# Antibody Fv design against a Larkinella LytTR family transcriptional regulator

Target sequence: MLIPSSSSSGSVTSDSVLQLYFRGSRQHVFQSSDLVCLQGDGNYTWLHWRDHPSIIMPKTLKQLAGILPAESFARVHRNSIVNCQYVERVERLKTGLGAIHLKNGMVVPISRRRWELIYDLLRNA

Starting Fv, numbered sequentially along each chain: VH: QVQLVQSGAEVKKPGASVKVSCKAFGYTFTDYLMHWVRQAPGQGLEWVGWIYPDDGYTRYAQKFQGRVTMTRDTSISTAYMELSRLRSDDTAVYYCARSTMLNPGIFDSWGQGTMVTVSS VL: DIQMTQSPSSVSASVGDRVTIACQASQYINNYVNWYQQRPGKAPQLLIYAASNLQSGVPSRFSGSGSGTDFTLTINSLQPEDFATYYCQQYEGTTFTFGGGTKLEIK

Folding the sequences together gives this model.
Amino acid sequence: MLIPSSSSSGSVTSDSVLQLYFRGSRQHVFQSSDLVCLQGDGNYTWLHWRDHPSIIMPKTLKQLAGILPAESFARVHRNSIVNCQYVERVERLKTGLGAIHLKNGMVVPISRRRWELIYDLLRNA
Amino acid sequence: QVQLVQSGAEVKKPGASVKVSCKAFGYTFTDYLMHWVRQAPGQGLEWVGWIYPDDGYTRYAQKFQGRVTMTRDTSISTAYMELSRLRSDDTAVYYCARSTMLNPGIFDSWGQGTMVTVSS
Amino acid sequence: DIQMTQSPSSVSASVGDRVTIACQASQYINNYVNWYQQRPGKAPQLLIYAASNLQSGVPSRFSGSGSGTDFTLTINSLQPEDFATYYCQQYEGTTFTFGGGTKLEIK
Repeated sequence: MLIPSSSSSGSVTSDSVLQLYFRGSRQHVFQSSDLVCLQGDGNYTWLHWRDHPSIIMPKTLKQLAGILPAESFARVHRNSIVNCQYVERVERLKTGLGAIHLKNGMVVPISRRRWELIYDLLRNA
Repeated sequence: QVQLVQSGAEVKKPGASVKVSCKAFGYTFTDYLMHWVRQAPGQGLEWVGWIYPDDGYTRYAQKFQGRVTMTRDTSISTAYMELSRLRSDDTAVYYCARSTMLNPGIFDSWGQGTMVTVSS
Repeated sequence: DIQMTQSPSSVSASVGDRVTIACQASQYINNYVNWYQQRPGKAPQLLIYAASNLQSGVPSRFSGSGSGTDFTLTINSLQPEDFATYYCQQYEGTTFTFGGGTKLEIK
């Protein structure tokens, strides 16, 4: 399992590589830059990719968050993490809730308290 | 080698429940997802949901939420689908089918099907 | 849900013919399409996954193509055992939907 970088200075090698293990098979290597969005589903998490069908993992959103580059990924809702690279636009609803429109067409809710973090990440991209 | 063997045909009245079984052979039952797919007479295929036999976690199509329960018995490598409050439009052949978690939408092996007839 | 529209709903053909079956998705789904064959009275069997990859044991006369929203299954030099119903199925997201099917009948 890769350890995510917490630094604004770049890590040389490991921040963009995800090694995923599935029962009965060898581990599979993915790039974190291809991961668009993660959505929690109970104790399971869906991984939504740019160039691969969605994968279901028997790991929590929290467990997977721990291996992602913190500078590139943001927890926008209790059950959703997005890759800031794929944010197309954000929409503020009158209820105080927000919606994130991703470049792959997905729409993900965003809580009020996470709005400022997402906005800041988009500015610093 | 991989073989999925289902229970026999069932005839039920509206309002009843039915439980269909699917016994797995030739692979490690707990390493793969088990799906259920149905086909009304003369009609196409409709995905019902899946179970992960290792921990019993399930996901159901919205249409069936609240009426379907999928379970398994890992000691005999058998998956079950129970459908309650049956209606005449639940008359169909019910198939079990297997996939990996890496590609959960690729159904690489299918059971022979179980005909469930709902009639008054 | 992503809708899959198959055409034609049926086709009559002779042994040795070439047949093409089409499937259209209601939205962009990359190449995340499978094709299944269902012989009369039998369960479906996987023929093609990821639009163009033949499942193990499937004869090379079957081929698939397409990306985005438009997909085709082609059967070259039909054999007697190929007369069946064919289904496309998408797996882009977290739910899975099938086309309405195409019944291939002997002329």

All structures and binding effects here are computed estimates that await experimental confirmation.

## Variant 1

For heavy-chain Asp31His and Leu102Asn with light-chain Gly93Ser, predicted binding was lower than for the starting baseline. Heavy-chain Asp31 had formed a salt bridge with target Arg23, while heavy-chain Leu102 had nestled among target Phe22, His28, Phe30, His52 and Ile55. The variant could not be placed reliably, so blaming lost charge pairing or hydrophobic burial remains an inference.

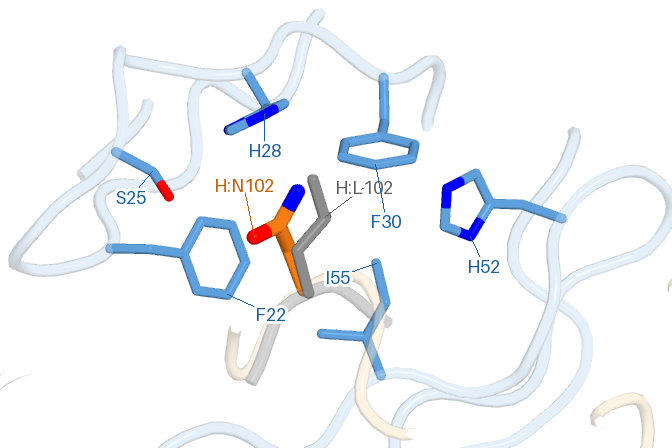
Heavy-chain Leu102Asn near target Phe22, Phe30 and Ile55, with the old side chain gray, the new orange and target residues blue. In every panel, a dashed line is a polar contact in that particular model; the discussion ignores those that don't recur across predictions.

## Variant 2

Light-chain Tyr32Phe and Glu92Thr gave a better predicted binder. Phe32 gave up hydrogen bonds to the target backbone but lay against target Asp51, His52 and Pro53, suggesting that the ring sufficed. Thr92 added a backbone hydrogen bond with target Ser54, and light-chain Asn30 gained one to target Arg50. Both edits entered the baseline.

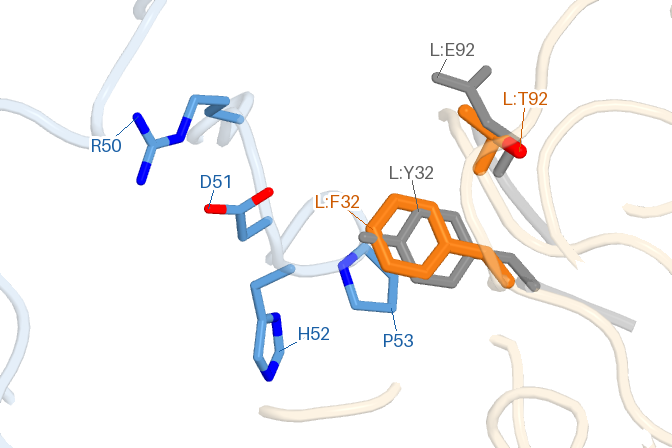
Light-chain Tyr32Phe and Glu92Thr with target Arg50, Asp51, His52 and Pro53.

## Variant 3

Light-chain Thr92Asn and Thr94Met left modelled binding about the same. Asn92 lost the hydrogen bonds to target Ser54, while the longer Met94 reached target His48 as well as Trp46. Loss and gain may have cancelled, and neither edit was kept.

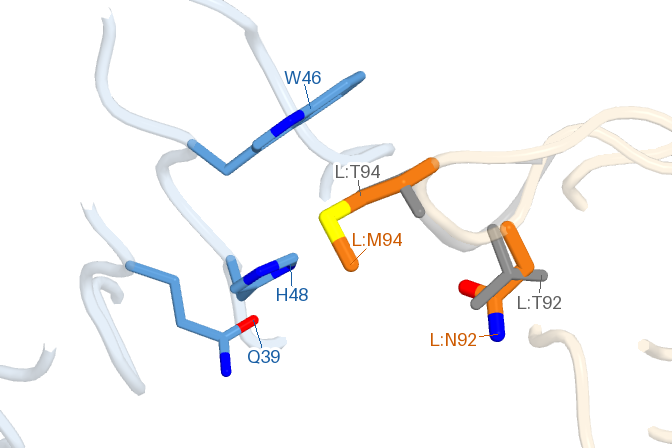
Light-chain Thr94Met and Thr92Asn with target Gln39, Trp46 and His48.

## Variant 4

Applied to the baseline, heavy-chain Asn103Tyr and light-chain Thr92Lys favored predicted binding. Asn103, in CDR-H3, had only grazed target His52 and Pro53. The larger tyrosine rested against both and hydrogen-bonded to His52, a plausible source of the gain. Lys92 preserved the backbone bonds to target Ser54, although light-chain Asn30 lost its bond to target Arg50. Both edits were carried forward.

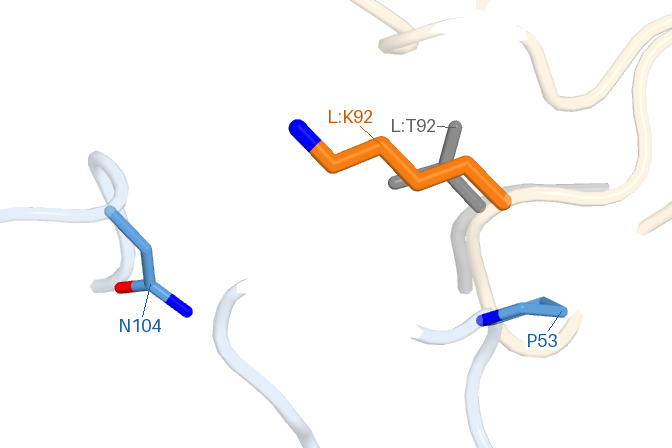
Light-chain Thr92Lys with target Pro53 and Asn104.

## Variant 5

Heavy-chain Tyr57Thr and Arg59Ala with light-chain Phe32Leu made computed binding much weaker. The shortened CDR-H2 side chains lost their hydrogen bonds and salt bridge to target Asp41, and heavy-chain Tyr52 and Asp55 let go of target Tyr44. Light-chain Leu32 retained target Pro53 but lost His52. The baseline stood.

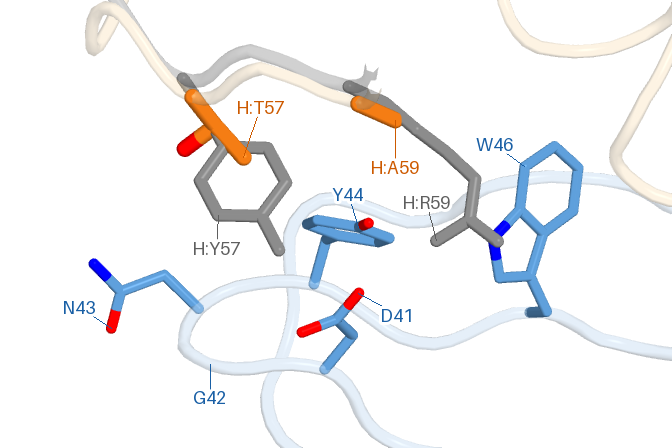
Heavy-chain Tyr57Thr and Arg59Ala near target Asp41 and Tyr44.

## Variant 6

For heavy-chain Tyr57Phe and Met101Leu with light-chain Tyr91Asp, predicted binding was higher. Leu101 traded target Tyr44 and Pro58 for Phe22, kept target Ile56 and gained a backbone-to-backbone hydrogen bond there. Heavy-chain Pro104 also reached target Ile55, suggesting a better-seated CDR-H3. Heavy-chain Phe57 stayed against target Asp41 and Tyr44 without hydrogen bonding, and light-chain Asp91 still met target Pro53. All three edits joined the baseline, their individual contributions unresolved.

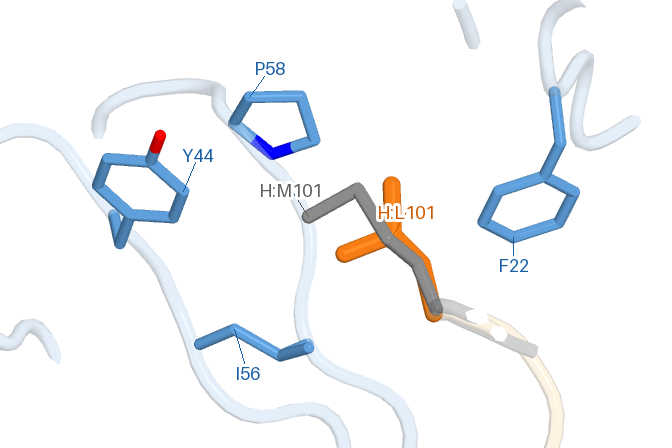
Heavy-chain Met101Leu among target Phe22, Tyr44, Ile56 and Pro58.

## Variant 7

Heavy-chain Tyr52Arg and Leu101Arg with light-chain Thr94Asn produced a far worse predicted binder and were dropped. Arg52 exchanged target Tyr44 for Pro58, Arg101 lost target Ile56, and Asn94 stayed on target Trp46. Heavy-chain Leu102 and Pro104 both left target Ile55. Long, charged side chains probably suited this largely hydrophobic surface poorly.

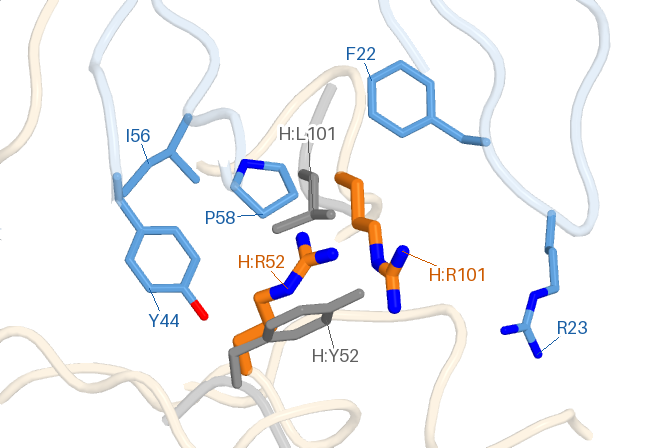
Heavy-chain Leu101Arg and Tyr52Arg near target Phe22, Tyr44, Ile56 and Pro58.

## Variant 8

Heavy-chain Asp54Glu, Phe57Lys and Leu101Ile made modelled binding weaker, leaving the baseline unchanged. Glu54 kept the salt bridge to target Arg23, and Lys57 added one to target Asp41. Ile101, however, lost both its contact and its hydrogen bond with target Ile56. Branching closer to the backbone may have unsettled the loop.

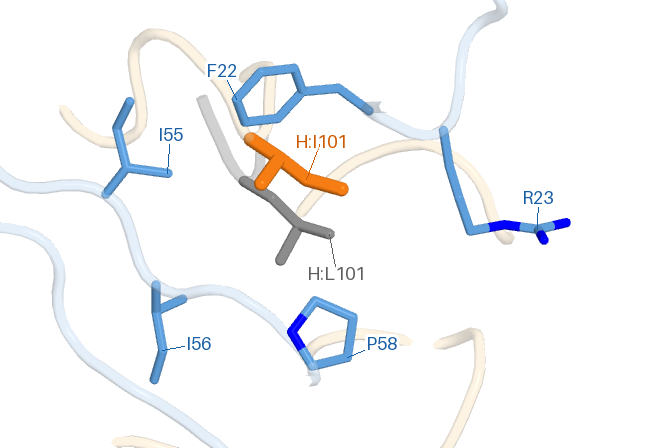
Heavy-chain Leu101Ile near target Phe22, Ile55 and Ile56.

## Variant 9

Applied to the baseline, heavy-chain Leu102Ile and light-chain Phe32Tyr disfavored predicted binding. Ile102 remained in its pocket but no longer reached target His52. Tyr32 hydrogen-bonded to the backbone of target Trp49 and His52 while losing contact with Asp51. Either change in fit could have been responsible, and neither edit was retained.

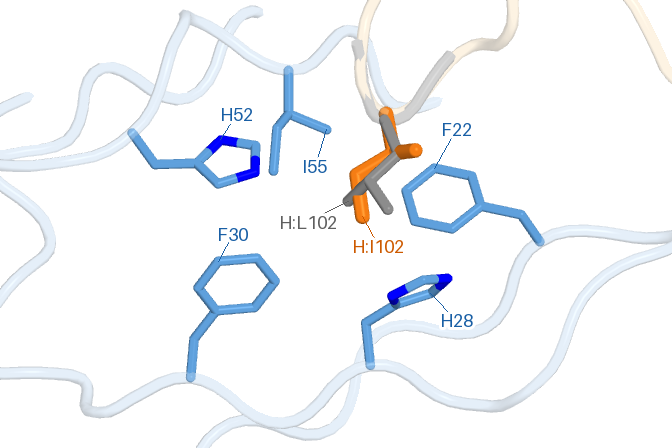
Heavy-chain Leu102Ile among target Phe22, His28, Phe30, His52 and Ile55.

## Variant 10

For heavy-chain Thr30Asp, Asp55Tyr and Leu102Asp, computed binding was lower. Asp102 hydrogen-bonded to target His28 but lost Phe30 and His52, and placing a charge among nonpolar side chains was probably costly. Tyr55 gave up the hydrogen bond to target Tyr44 and met Pro58 instead. Heavy-chain Asp30 made no lasting contact. The edits were set aside.

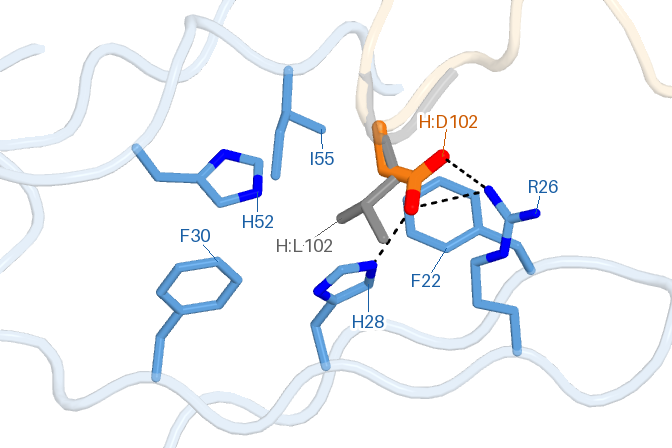
Heavy-chain Leu102Asp near target Phe22, His28, Phe30 and His52.

## Variant 11

Heavy-chain Phe57Tyr and light-chain Phe32Tyr yielded a much worse predicted binder, so both phenylalanines stayed. Tyr57 hydrogen-bonded to target Asp41, and Tyr32 to the backbone of target Arg50 and His52, but their close packing with target Asp41 and Asp51, respectively, disappeared. The new bonds may not have repaid the cost of stripping water from the hydroxyls.

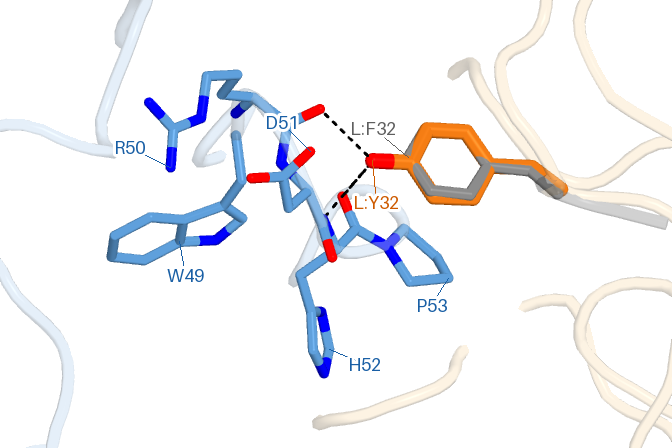
Light-chain Phe32Tyr beside target Trp49 through Pro53.

## Variant 12

Heavy-chain Phe57Ile and Leu102Phe with light-chain Phe32Leu made predicted binding far weaker and were discarded. No dependable arrangement of the complex emerged, so contacts could not explain the result. Phe102 may have crowded the pocket around target Phe22 and Phe30, while the other edits removed flat rings from the interface.

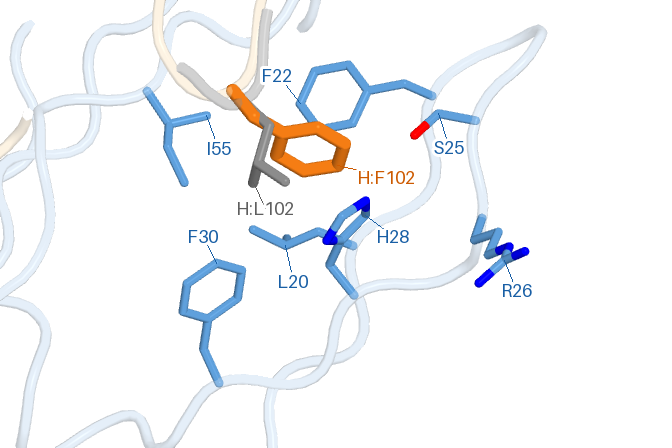
Heavy-chain Leu102Phe near target Phe22, His28, Phe30 and Ile55.

## Variant 13

Applied to the baseline, heavy-chain Thr30Tyr, Phe57Gln and Leu101Phe strongly disfavored modelled binding. Tyr30 gained contact with target Arg23, whereas Gln57 lost target Asp41. Phe101 reached target Tyr44 but forfeited the backbone hydrogen bond with Ile56, perhaps because its bulk shifted the loop. None was carried forward.

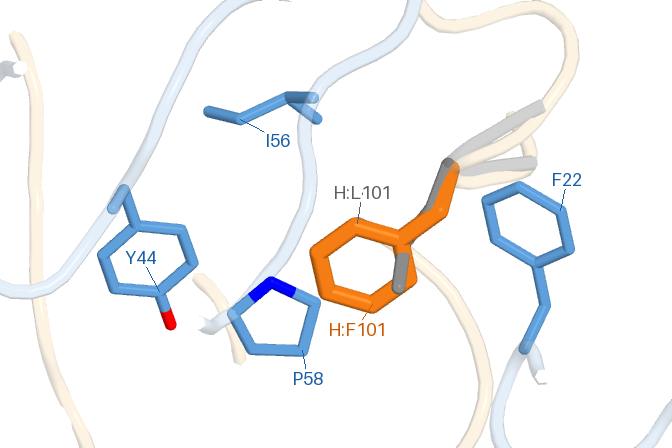
Heavy-chain Leu101Phe among target Phe22, Tyr44, Ile56 and Pro58.

## Variant 14

For heavy-chain Asp54Phe and Leu101Trp with light-chain Phe32Glu, predicted binding was much lower, and the baseline held. Trp101 spread onto target Tyr44, Met57 and Pro58 but lacked the backbone bond to Ile56. Phe54 could not form a salt bridge with target Arg23. Glu32 kept only target Pro53, possibly repelled by nearby target Asp51.

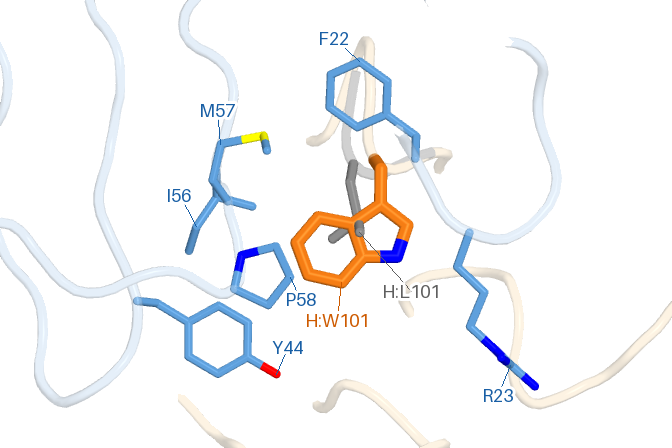
Heavy-chain Leu101Trp near target Phe22, Tyr44, Ile56, Met57 and Pro58.

## Variant 15

Heavy-chain Tyr103His and light-chain Thr94Ser gave a far worse predicted binder and were not adopted. The smaller His103 still touched target His52 but lost the hydrogen bond to it and the contact with target Pro53. Ser94 remained against target Trp46, so the contacts pointed toward the heavy-chain edit without isolating it.

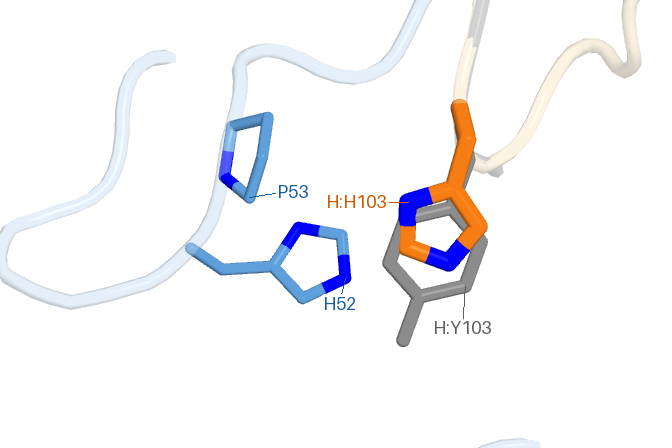
Heavy-chain Tyr103His beside target His52 and Pro53.

## The resulting design and the target's preferences

Variant 6 was the best overall, with far better predicted binding than the start and a moderately confident modelled interface. Relative to the start, it carried heavy-chain Tyr57Phe, Met101Leu and Asn103Tyr, and light-chain Tyr32Phe, Tyr91Asp and Glu92Lys.

Final sequence: VH: QVQLVQSGAEVKKPGASVKVSCKAFGYTFTDYLMHWVRQAPGQGLEWVGWIYPDDGFTRYAQKFQGRVTMTRDTSISTAYMELSRLRSDDTAVYYCARSTLLYPGIFDSWGQGTMVTVSS VL: DIQMTQSPSSVSASVGDRVTIACQASQYINNFVNWYQQRPGKAPQLLIYAASNLQSGVPSRFSGSGSGTDFTLTINSLQPEDFATYYCQQDKGTTFTFGGGTKLEIK

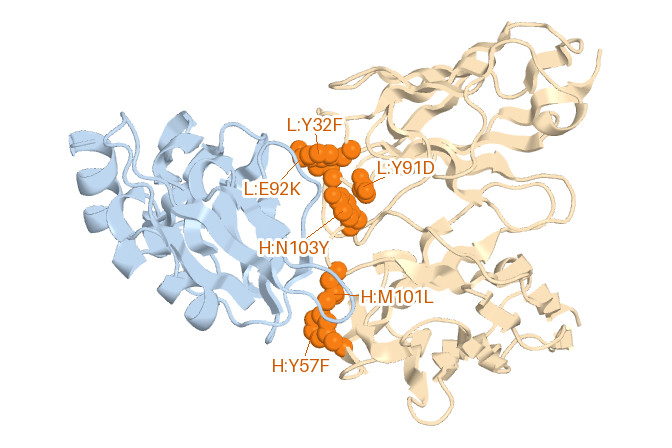
The final complex, with the target pale blue, the binder pale orange and side chains that differ from the start as orange spheres.

Because every variant combined edits, preferences at single positions are inferences. The predictions favored a closely fitted heavy-chain CDR-H3: Leu101 against target Phe22 and Ile56, Leu102 in the pocket lined by target Phe22, Phe30 and Ile55, and Tyr103 over target His52 and Pro53. On either side, they favored phenylalanine at heavy-chain 57, against target Asp41 and Tyr44, and at light-chain 32, against target Asp51 through Pro53.

The favored designs also preserved salt bridges from heavy-chain Asp31 and Asp54 to target Arg23, and from heavy-chain Arg59 to target Asp41. Light-chain 92, which met target Ser54 through its backbone, appeared more tolerant.

The predictions argued against charge, aromatic bulk or isoleucine at heavy-chain 101 and 102, and against removing the two flanking rings or restoring their hydroxyls. Added hydrogen bonds or broader contact did not reliably improve predicted binding when this fit was disturbed.